Biochemist: This site on a Planctomycetota protein-tyrosine-phosphatase poses a mixed chemical problem: a binder has to cover nonpolar side chains while accommodating nearby charges and polar loops.

The target sequence is MRTVLFVCTGNTCRSPLAEAIAREWSRQQGLREQLFFASAGTHASSGSPIAEETVVALQNFGIEHSGTSKPLTAEMIRKADHVICMTPGHAEEARHLVENDPDASAKIVLLNPDEPIDDPIGMGQKAYDALAKKFRTLIPQRMKELLSHEDRSRVGSSG

The starting 65-residue minibinder is MKVKIDKDSFEGLVIKADVDQFRRALSGTGISREDFLELMRRYYAAILTPEIDAYIKELVEEVYQ

What holds them together?

Structural biologist: Every structure and binding outcome here is computed, with no experiment behind it. In the binder's first helix, F10 lies against target T3, L5, F36, A38, M76, K79 and A80, while D18 forms a salt bridge with target K70. Each variant is compared with the incumbent, the best design so far.

Biochemist: What about F to I at position 10, L to N at 13 and Q to H at 21, all in that helix?

Structural biologist: Predicted affinity falls sharply, and no reliable pose emerges. Shrinking F10 and making L13 polar plausibly weakens packing around target M76 and K79. Q21's hydrogen bonds to target G47 and T68 are also at risk.

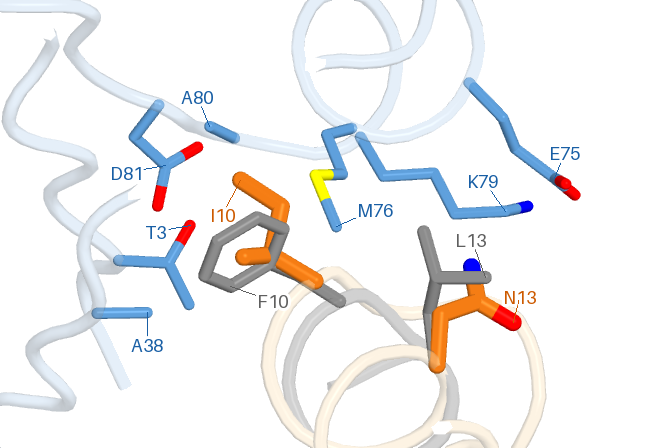
Positions 10 (F to I) and 13 (L to N) overlaid on the incumbent near target A38, M76 and K79, with old side chains gray, new ones orange and the target blue. These views use one predicted model apiece and draw its polar contacts as dashes; only those that persist from model to model count as bonds in the text.

Biochemist: S to V at position 9, E to P at 11 and A to W at 46?

Structural biologist: The calculation strongly disfavors them and cannot place the binder. S9 and A46 only graze the target, whereas E11 rests on target M1, T3 and F36. Proline could disturb the first helix, though its effect is not isolated.

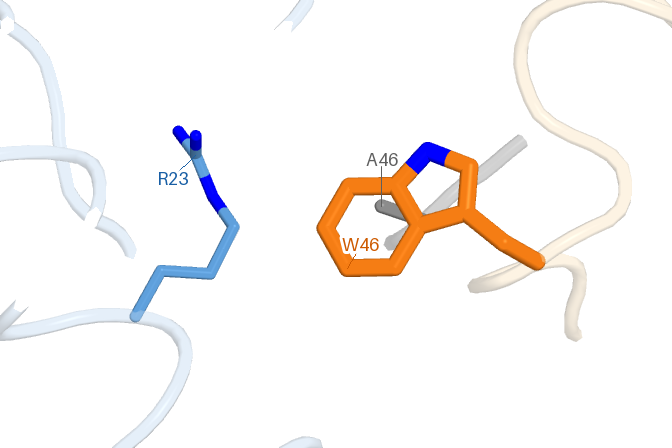
A to W at position 46, overlaid on the incumbent beside target R23.

Biochemist: D to R at position 8, E to K at 11 and R to M at 24?

Structural biologist: This variant is predicted to bind far worse, with no dependable pose. D8's backbone hydrogen-bonds to target K79, so nearby positive charges may be repelled. R24 only brushes target S46.

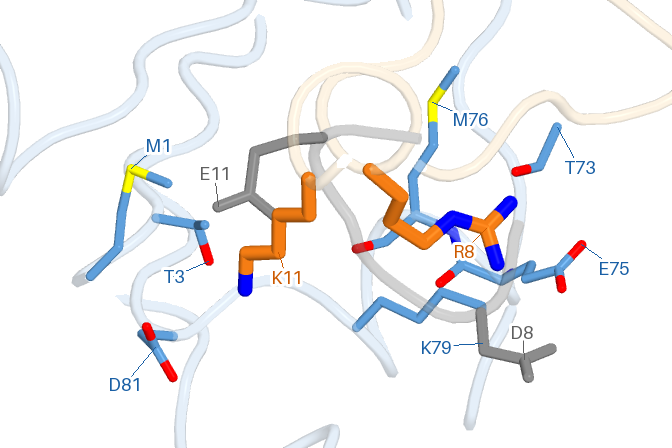
Positions 8 (D to R) and 11 (E to K) overlaid on the incumbent near target T3 and K79.

Biochemist: V to E at position 14, Y to H at 43 and I to Q at 47?

Structural biologist: Predicted affinity is much lower, and the pose is unresolved. V14 sits against target F36 and A38, where burying a charge could be costly. Y43's packing on target S66 and G67, and I47's on target R23 and F36, are also at stake.

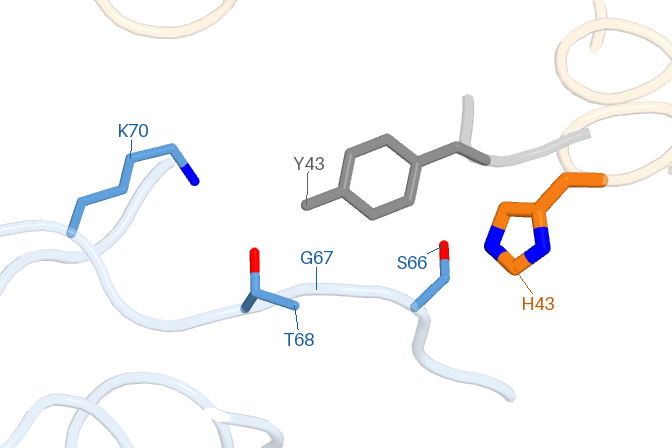
Y to H at position 43, overlaid on the incumbent near target S66 and G67.

Biochemist: E to Q at position 11 with L to W at 13?

Structural biologist: Predicted affinity falls steeply, leaving no trustworthy pose. Tryptophan may crowd target E75, M76 and K79, where L13 fits, or losing E11's charge may matter.

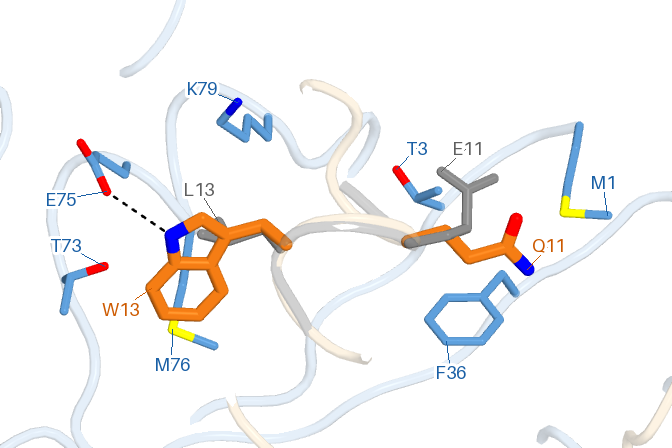
Positions 11 (E to Q) and 13 (L to W) with target T3, F36, E75 and M76.

Biochemist: L to R at position 13, V to I at 14 and I to M at 47?

Structural biologist: They are heavily disfavored by the calculation, which settles on no pose. Arginine brings charge beside target M76 and K79, and the other substitutions reshape contacts with target F36. Any could be responsible.

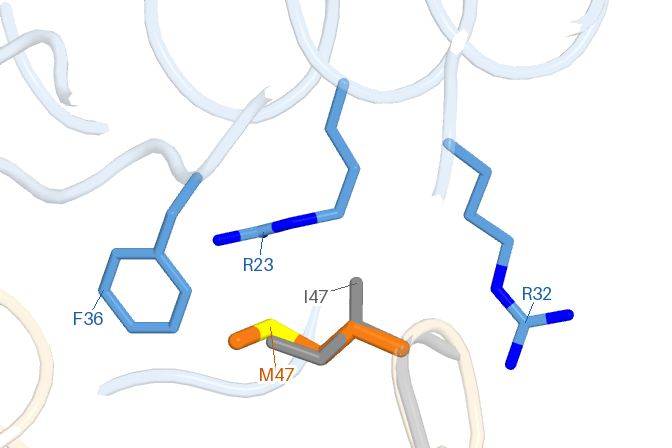
I to M at position 47, overlaid on the incumbent near target R23 and F36.

Biochemist: Q to S at position 21 and, in the loop after the second helix, A to L at 46?

Structural biologist: Predicted affinity rises, making this the incumbent. S21 keeps Q21's hydrogen bonds to target T68 and the G47 backbone, and adds the target's S69 backbone. A46 only skimmed target R32, but L46 packs against target R23, whose long side chain offers nonpolar surface. Binder F22 gains packing on target G67 and T68, while I47 leaves target R23. Either substitution could drive the gain.

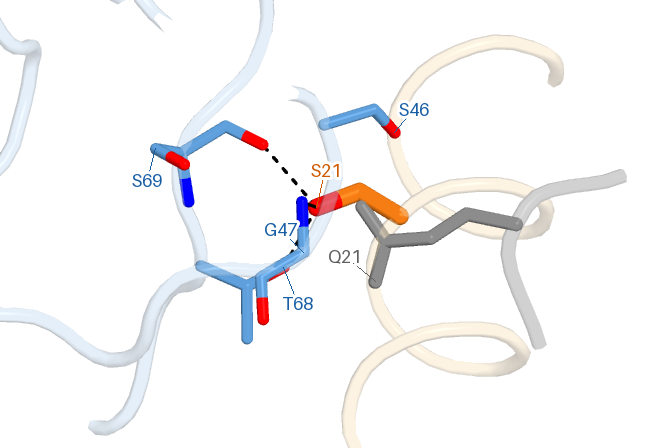
Q to S at position 21 with target G47, T68 and S69.

Biochemist: L to F at position 13 and I to L at 47?

Structural biologist: The pair is predicted to bind much worse, without a credible pose. L13 now touches target E75 and K79, and I47 touches target F36. Both replacements stay hydrophobic, so shape may be the problem.

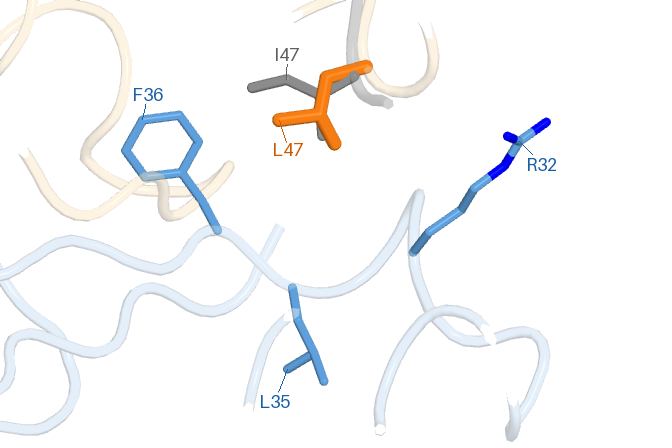
I to L at position 47, overlaid on the incumbent near target L35 and F36.

Biochemist: L to I at position 13 and I to M at 47?

Structural biologist: Predicted affinity is far lower, and the binder's placement is uncertain. The same contacts are involved, and they do not explain why such mild substitutions cost so much.

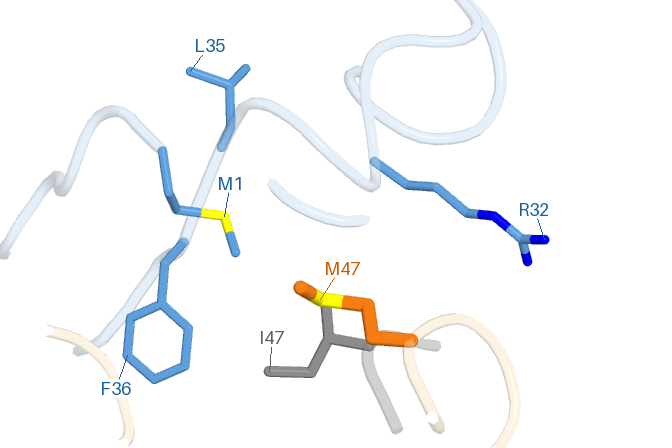
I to M at position 47, overlaid on the incumbent near target R32 and F36.

Biochemist: R to K at position 24, and L back to A at 46?

Structural biologist: Predicted affinity falls a long way. R24 leans on target S46, but K24 finds no lasting partner. A46 gives up packing on target R23 for a backbone hydrogen bond to target R32. Binder S21 and A25 also lose their contacts with target G47, suggesting that the first helix loosens.

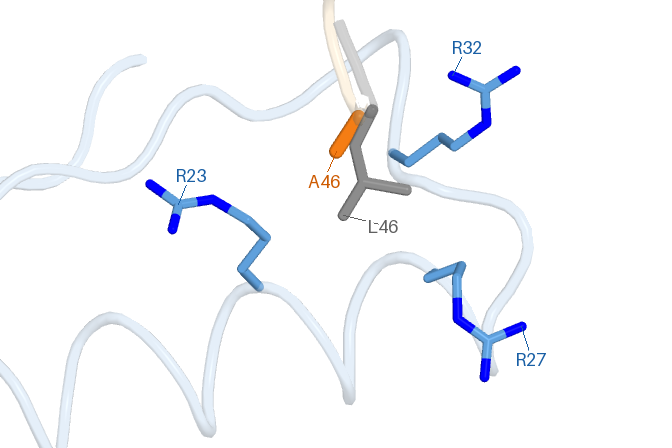
L to A at position 46 with target R23, R27 and R32.

Biochemist: E to Q at position 11 and L to I at 46?

Structural biologist: The calculation disfavors this strongly and yields no convincing pose. Isoleucine branches nearer the backbone and may fit target R23 less well. However, E11, which rests on target F36, became glutamine in an earlier setback too.

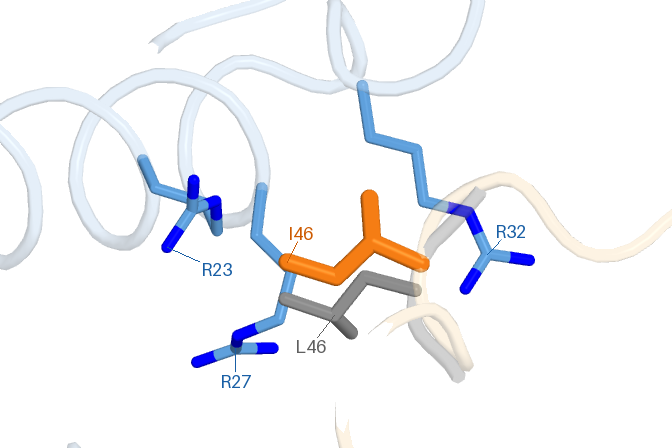
L to I at position 46, overlaid on the incumbent near target R23 and R27.

Biochemist: D to N at position 8 and R to K at 24?

Structural biologist: Predicted affinity is markedly lower, with no secure pose. Asparagine could keep D8's backbone bond to target K79, but lacks its charge. Lysine may again miss target S46.

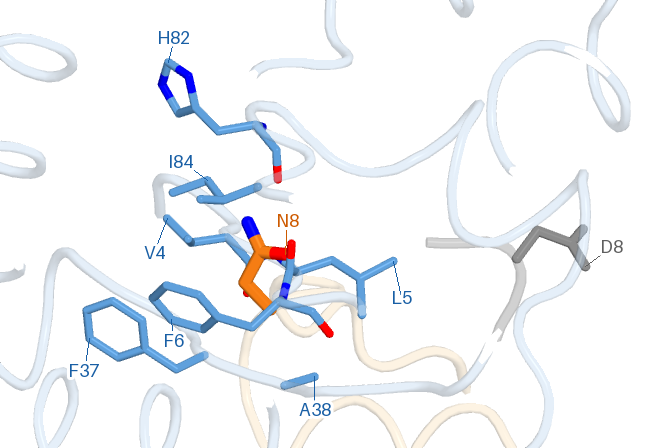
D to N at position 8, overlaid on the incumbent with target L5, F37 and A38.

Biochemist: L to I at position 13 and F to H at 22?

Structural biologist: Predicted affinity is essentially unchanged, so the incumbent stays. I13 keeps target E75 and trades target K79 for M76. H22 loses F22's packing on target S66 but hydrogen-bonds to target T68. Isoleucine at 13 is tolerated here, hinting that methionine at 47 caused the earlier trouble.

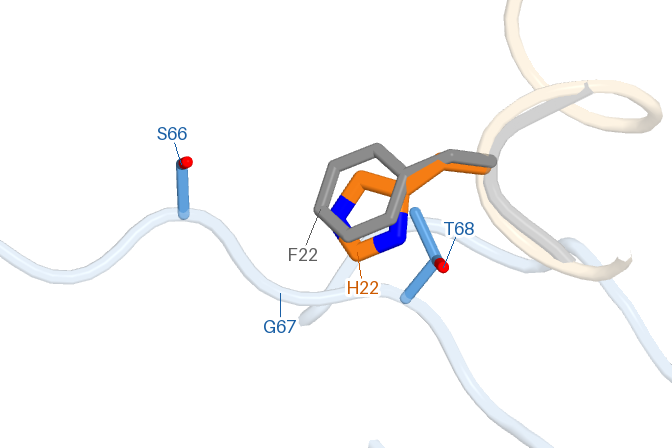
F to H at position 22 with target S66, G67 and T68.

Biochemist: Y to H at position 43 and I to Q at 47?

Structural biologist: This pair is favored by the calculation and carried forward. Y43 packed on target H65 and G67; H43 instead hydrogen-bonds to the target's S66 backbone and, through its own backbone, to target R23. Q47 retains I47's contact with target F36, adds packing on target R23 and hydrogen-bonds to the target's F37 backbone. Both substitutions fared badly alongside glutamate at 14, which casts suspicion on that charge, although the background also differed.

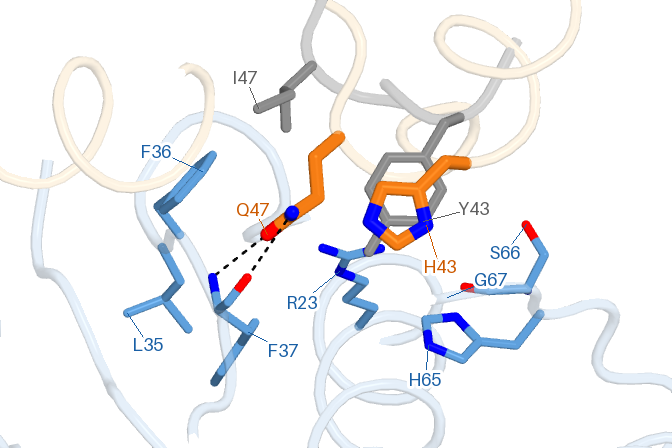
Positions 43 (Y to H) and 47 (I to Q) with target R23, F36, F37 and S66.

Biochemist: M to Q at position 1 and E to R at 11?

Structural biologist: The variant is predicted to bind far worse, and its pose is indeterminate. Binder M1 has no persistent target contact, so reversing the charge at 11, beside target F36, is the likelier cause.

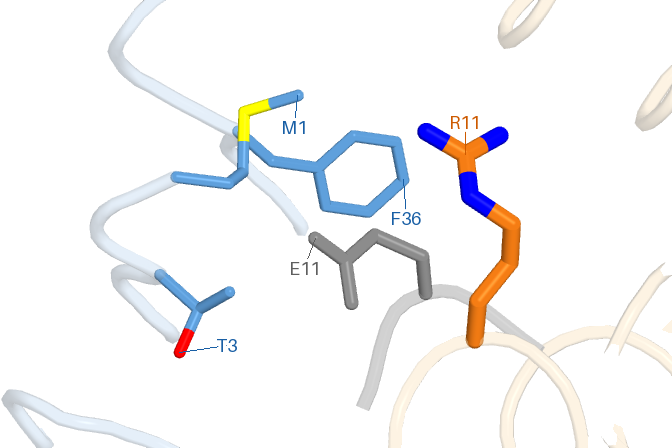
E to R at position 11, overlaid on the incumbent near target T3 and F36.

Biochemist: A to N at position 25 and Q to F at 47?

Structural biologist: Predicted affinity holds about level, and the incumbent remains. N25 keeps A25's packing on target G47 and adds a hydrogen bond to its backbone. F47 packs on target R23, F36 and F37 but forfeits glutamine's hydrogen bond. Gains and losses may cancel.

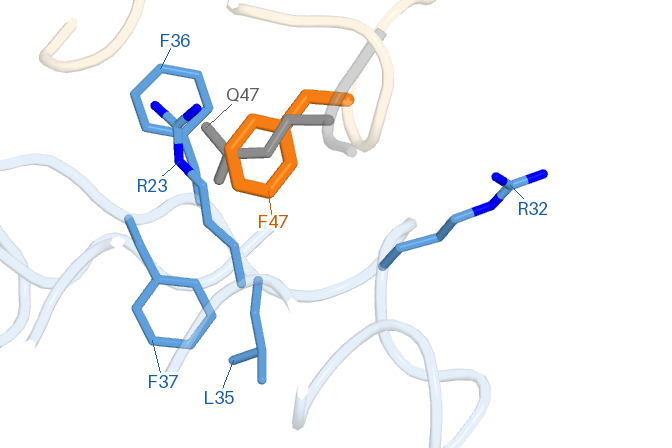
Q to F at position 47 with target R23, F36 and F37.

Biochemist: A to T at position 25 and H to D at 43?

Structural biologist: Predicted affinity falls. T25 adds a hydrogen bond to the target's G47 backbone. D43 bonds to target S66 but loses H43's link to target R23, and its charge may sit poorly near target E19.

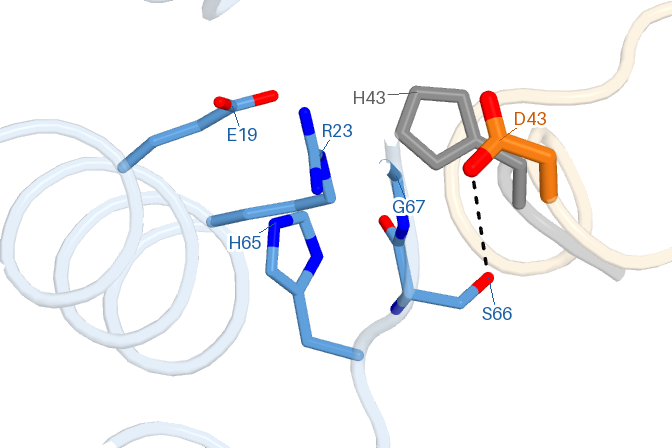
H to D at position 43 with target E19, R23 and S66.

Biochemist: A to G at position 17 and H to F at 43?

Structural biologist: Predicted affinity is much lower, and no firm pose appears. A17 scarcely meets target K70 and M76, but glycine can destabilize a helix. Phenylalanine cannot make H43's side-chain hydrogen bond to target S66.

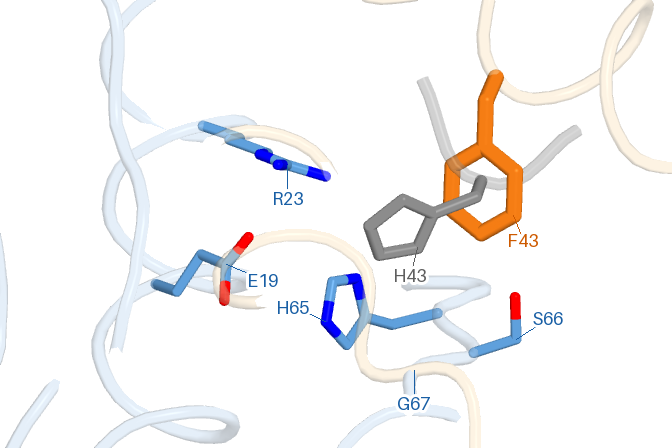
H to F at position 43, overlaid on the incumbent near target R23 and S66.

Biochemist: F to Y at position 22, R to N at 24 and H to W at 43?

Structural biologist: This variant is predicted to bind better and becomes the incumbent. Y22 keeps F22's packing on target G67 and T68, exchanging a hydrogen bond with T68 for one to the G67 backbone. N24 hydrogen-bonds to target S46, where arginine only packed. W43 preserves histidine's bonds, adds another to target E19 and covers target S66, G67 and T68. Binder S21 loses its bonds to the target backbone. No substitution can be credited alone.

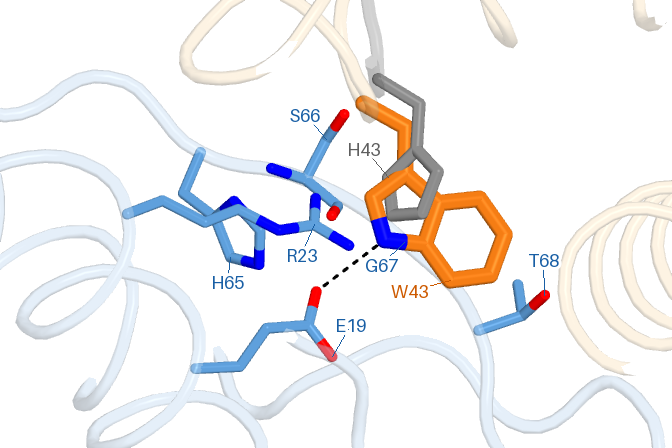
H to W at position 43 with target E19, R23, S66 and T68.

Biochemist: Which design is best overall?

Structural biologist: That one, with a confidently modelled interface and predicted affinity far above the start. It carries S21, Y22, N24, W43, L46 and Q47.

Its sequence is MKVKIDKDSFEGLVIKADVDSYRNALSGTGISREDFLELMRRWYALQLTPEIDAYIKELVEEVYQ

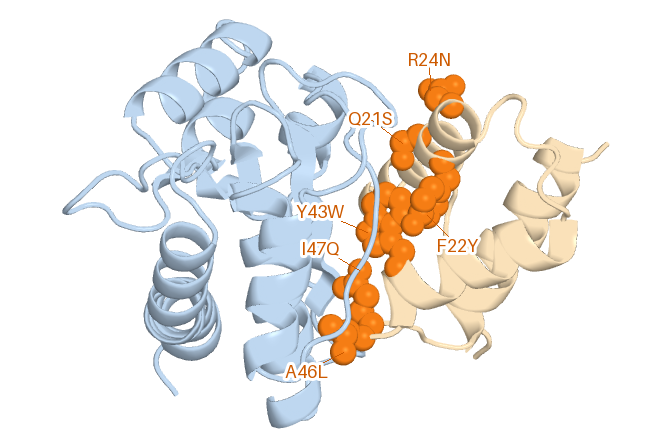
The final complex, with the target pale blue, the binder pale orange and side chains differing from the start as orange spheres.

Biochemist: What does this target want from a binder?

Structural biologist: The predictions favor a nonpolar core of binder F10, L13 and V14 over target F36, A38 and M76, flanked by acidic D8, E11 and D18. Along the target's loops, they favor small polar residues at 21 and 24, and rings capable of hydrogen bonding at 22 and 43. Leucine at 46 suits target R23, and glutamine at 47 combines packing with a bond to the target's backbone, though phenylalanine appears tolerated.

Variants that replace D8 or E11, add charge to the core, or carry lysine at 24, aspartate or phenylalanine at 43, or methionine at 47 are disfavored. Every substitution came with others, so these preferences remain inferences.